# A nanobody against the IS66 accessory protein TnpB

The starting design is a nanobody that lays its third binding loop, CDR3, along a strand of its target, the IS66 family insertion sequence element accessory protein TnpB from Bacteroidota. All structures and binding outcomes here are computed, and none is measured.

Target sequence: MLSFSSRQRYFLYRGVTDMRKGFNGLSGIVRQHINHDLLSGDVFIFLNKRRDRVKLLVWDRTGFVVWYKVLEQGTFELPAAENDSLEMSWTDIQLFLEGIEIKSVKRRKRYRRVA

Starting design: QVQLQESGGGLVQPGGSLRLSCAASGFTFSDDMMYWVRQAPEKGLEWVSTIDWDGSRTYYKDSVKGRFTVSRDNAKNTLYLQMNSLKPEDAAQYYCAKVDFAVFVPGGLRINFDYRGQGTQVTVSS

Numbering runs sequentially along each chain, without an antibody scheme. Binder D100, A102 and F104 form backbone hydrogen bonds with target R14, L12 and Y10, while binder F101 sits in a largely hydrophobic pocket between the target's strands and the helix bearing V30 and H33. In CDR1, D31 and M33 bond to the backbone of target V16 and R14. In CDR2, W53 rests against target G15, V16, K49 and R51, and D52 forms a salt bridge with that arginine. This design is the first lead.

1. The edits D32E, D100N, F101W and L109I have a neutral predicted effect, and the current lead stays. Binder W101 occupies much the same pocket as phenylalanine, suggesting room for a larger ring, and I109 settles against target P79. However, binder N100 lacks the aspartate's hydrogen bond to target H33, and binder M33 loses its backbone bond to target R14.

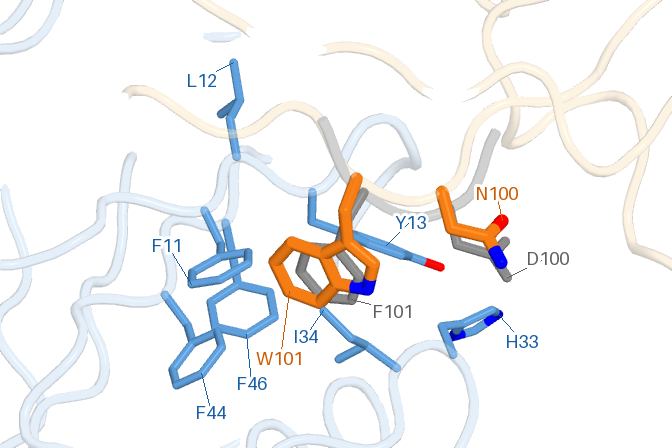
F101W and D100N near target F11, Y13, H33 and F46, with old side chains gray, new ones orange and target residues blue. Dashes in these pictures mark polar contacts in a single prediction; only those that persist from model to model count as bonds in the text.

2. Together, Y35I, V105L, G107E and L109F are predicted to weaken binding greatly, and are dropped. The variant cannot be placed reliably, so explanations are inferences. Isoleucine cannot supply the hydrogen bond from binder Y35 to target R14, and glutamate at 107 would replace a flexible glycine near the like charge of target E87.

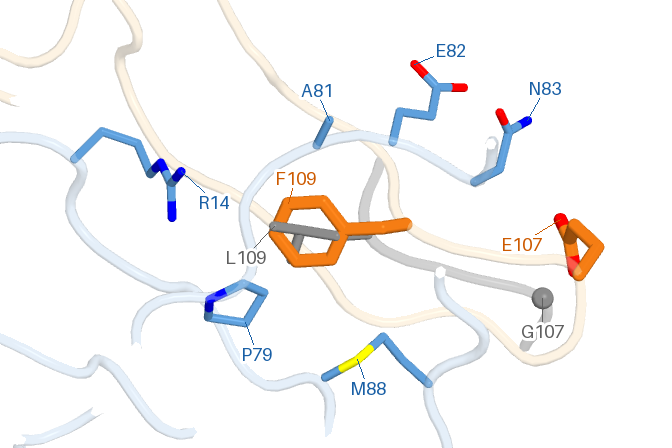
L109F and G107E, overlaid on the earlier pose, near target R14, P79, E82 and M88.

3. For D32P, F104I and L109I, the predicted effect is positive, and this variant becomes the current lead. Binder I109 lies against target P79 and A81, which leucine only grazed. Binder I104 keeps the backbone bond to target Y10 and contact with I93, but gives up L12 and M88. Proline adds no contact, though it may stiffen CDR1. No single edit can take the credit.

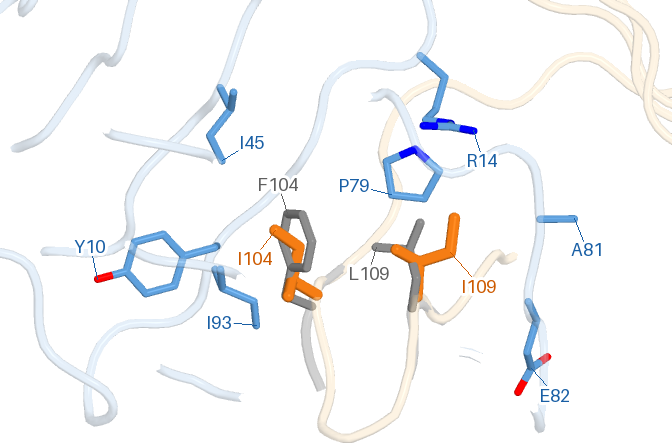
F104I and L109I among target Y10, P79, A81 and I93.

4. W53E, D54L and I109K have a strongly negative predicted effect and are set aside. No dependable complex emerges. In the current lead, binder W53 spans two target loops and D54 touches target K49. Glutamate suits the nearby positive charges but probably cannot replace the broad indole surface, while lysine at 109 brings charge to a nonpolar contact.

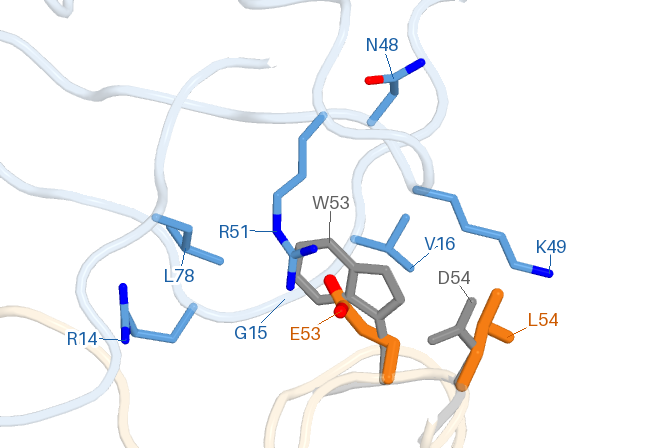
W53E and D54L, laid onto the earlier pose, beside target G15, V16, K49 and R51.

5. The step combining D31R, Y59P and F101L is predicted to weaken binding sharply, leaving the current lead in place. The variant's position is uncertain. Leucine may underfill the pocket that holds binder F101, and proline may distort the strand from which binder Y59 reaches target A80. Arginine also adds bulk beside target V16.

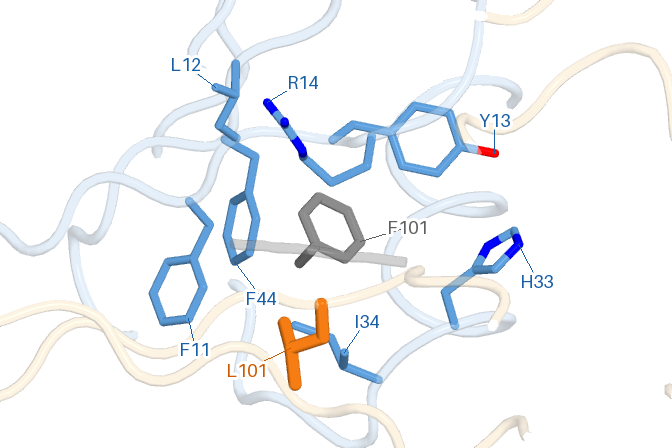
F101L, superimposed on the earlier pose, among target F11, Y13, H33 and F44.

6. With R57N, Y59D and V99Y, the predicted effect is strongly negative, and none is kept. The variant finds no convincing placement. The shorter CDR2 side chains would probably lose touch with target R51 and A80, while tyrosine may crowd target R14 where binder V99 fits against it.

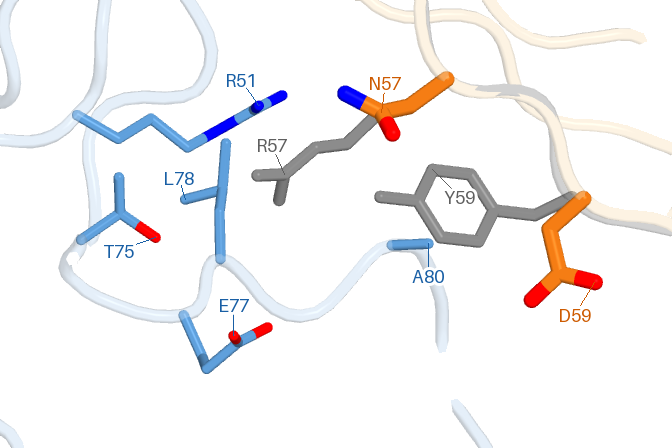
R57N and Y59D, overlaid on the earlier pose, near target R51, E77 and A80.

7. D52S, V103L and I104T are predicted to weaken binding greatly and are discarded. Only the old contacts offer clues, since the new arrangement is unresolved. Serine cannot form the salt bridge with target R51, threonine puts a hydroxyl into the hydrophobic contact with target Y10 and I93, and leucine reshapes the surface facing target F11.

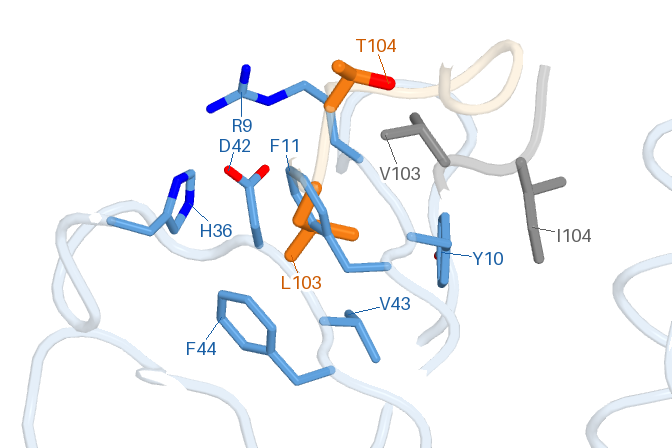
I104T and V103L, laid onto the earlier pose, beside target R9, Y10 and F11.

8. The edits D31N, M33F, P106N and I111F are predicted to strengthen binding, and all enter the current lead. Binder N31 keeps its backbone pairing with target V16 and adds hydrogen bonds to Y13 and the V16 backbone, plausibly because an amide can donate as well as accept. Binder F33 extends to target L78, and binder F111 spreads from target A81 to R14, A80 and E82. Binder N106 merely brushes target S6. Their separate contributions are unknown.

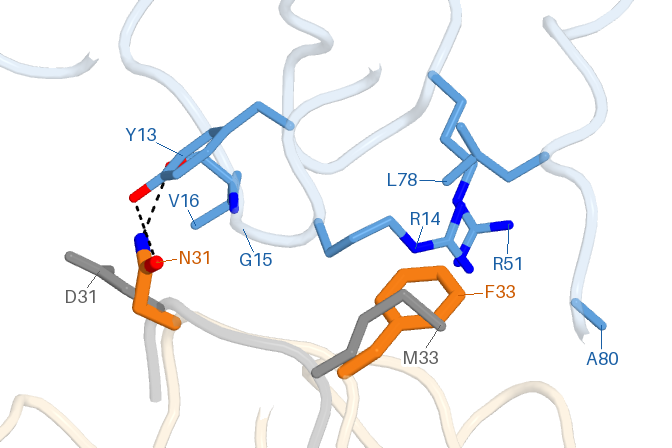
D31N and M33F near target Y13, R14, V16 and L78.

9. S56D, A102I, G108R and Y115V have a positive predicted effect and are carried forward. Binder I102 retains its backbone bond to target L12 and adds hydrophobic contact with that residue. Binder R108 forms a salt bridge with target E87, while its neighbours G107 and I109 gain a backbone bond to target M88 and contact with L86, respectively. CDR3 thus appears to secure a second stretch of target chain, although binder F33 and W53 let go of target L78. Binder positions 56 and 115 make no lasting contact before or after.

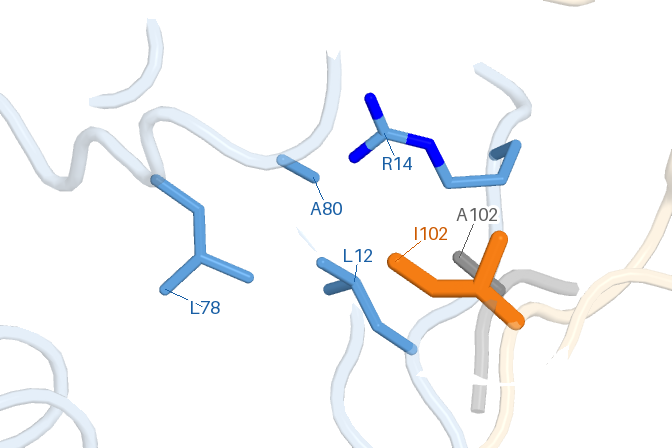
A102I beside target L12, R14, L78 and A80.

10. Combining F33M, R57I and I102P is predicted to weaken binding severely, so the current lead stands. There is no trustworthy structure to inspect. Proline lacks the amide hydrogen used in strand pairing and probably disrupts the link to target L12. Isoleucine at 57 removes a like charge near target R51, but also the salt bridge with target E77.

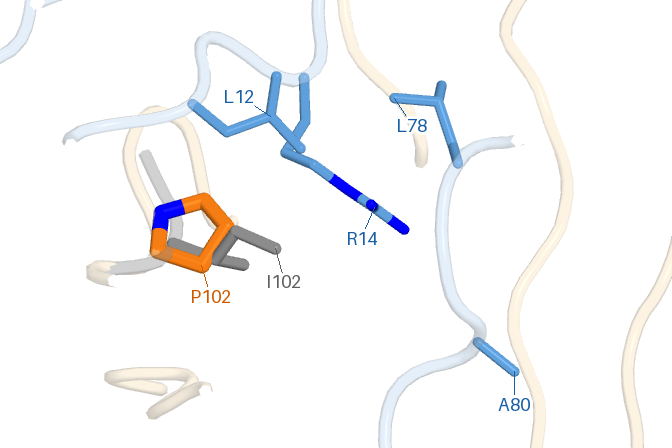
I102P near target L12, R14, L78 and A80.

11. The predicted effect of F33M, D56G, V99A and I102Y is strongly negative, and they are not adopted. How this variant sits is unclear. Tyrosine may be too bulky for the space by target L12 and R14, which accepts alanine or isoleucine, although the edits at 33 and 99 also alter the surroundings of that arginine.

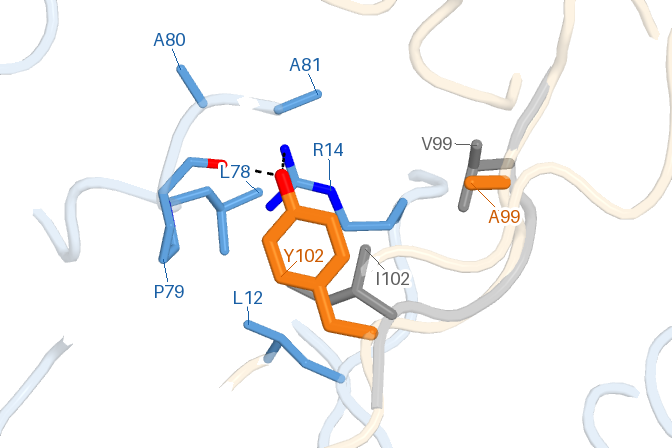
I102Y and V99A among target L12, R14, L78 and P79.

12. W53M, D100T, I104V and V105W are predicted to weaken binding greatly and are dropped. Of the tryptophan's partners, binder M53 retains only target V16, and binder N31 and F33 lose their backbone pairing with target V16 and R14. The edited CDR3 residues keep their contacts. This points to W53 as a support for CDR1, though the edit is not tested alone.

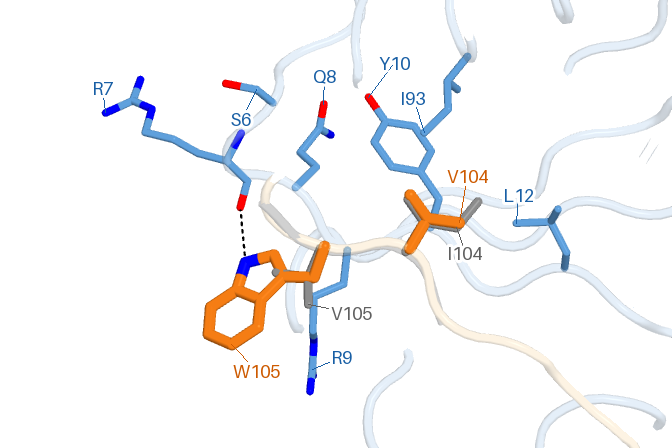
I104V and V105W beside target R9, Y10 and I93.

13. For F33M, V99A and R108G, the predicted effect is negative, and the current lead remains. Glycine at 108 removes the salt bridge with target E87, and binder G107 loses its backbone bond to target M88, reversing gains of step 9. Binder M33 trades target R51 for L78, while position 99 stays at the fringe of target R14. The looser CDR3 attachment is a plausible cause.

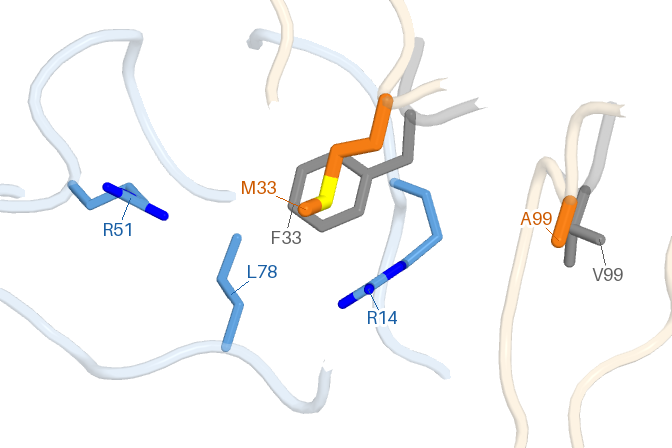
F33M and V99A near target R14, R51 and L78.

14. N31P, I102M, I104L and R108K together have a strongly negative predicted effect and are set aside. The variant has no well-defined position. Proline cannot reproduce the hydrogen bonding of binder N31 with target Y13 and V16. Methionine and leucine lack the β-branching that may help the CDR3 strand stay extended, though the start manages without it at both positions.

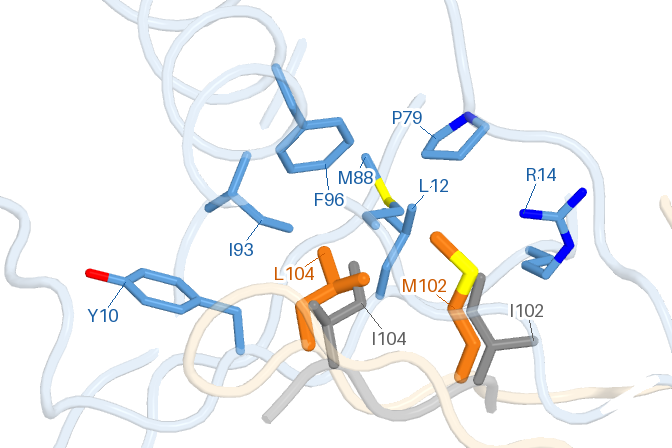
I104L and I102M among target Y10, L12, R14 and I93.

15. P32L, F101H and G107A are predicted to weaken binding sharply and are not kept. Binder H101 hydrogen-bonds to the backbone of target H33 and still meets F11 and I34, but loses L12, Y13, V30, F44 and F46. A smaller, polar ring seems poorly suited to this pocket. Binder F33 and Y35 also lose their hydrogen bonds to target R14, whereas binder A107 preserves the backbone bond to target M88.

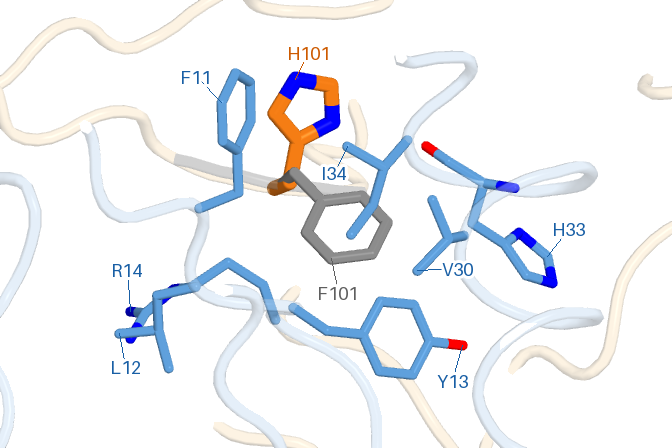
F101H among target F11, Y13, V30, H33 and I34.

The best design overall comes from step 9 and carries D31N, D32P, M33F, S56D, A102I, F104I, P106N, G108R, L109I, I111F and Y115V. It is predicted to bind far better than the start, with moderate confidence in the modelled interface.

Final design: QVQLQESGGGLVQPGGSLRLSCAASGFTFSNPFMYWVRQAPEKGLEWVSTIDWDGDRTYYKDSVKGRFTVSRDNAKNTLYLQMNSLKPEDAAQYYCAKVDFIVIVNGRIRFNFDVRGQGTQVTVSS

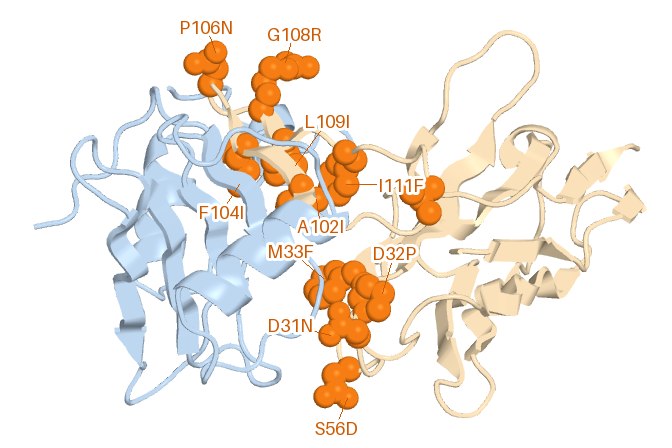
The final complex, with the target pale blue, the binder pale orange and side chains that differ from the start as orange spheres.

The predictions favor a binder that pairs its backbone with target Y10, L12, R14 and V16, and on a second front with L86 and M88. On the binder, they favor a large hydrophobic aromatic at 101, tryptophan at 53, isoleucine at 102, 104 and 109, an amide at 31 and phenylalanine at 33. Complementary charges surround this core: binder D52, R57, K61 and R108 meet target R51, E77, D84 and E87, respectively. Because edits always come in groups, each preference is an inference. The predictions argue against shrinking the aromatic anchors, giving up salt bridges, placing proline at the backbone-paired positions 31 and 102, and adding tyrosine bulk beside target R14.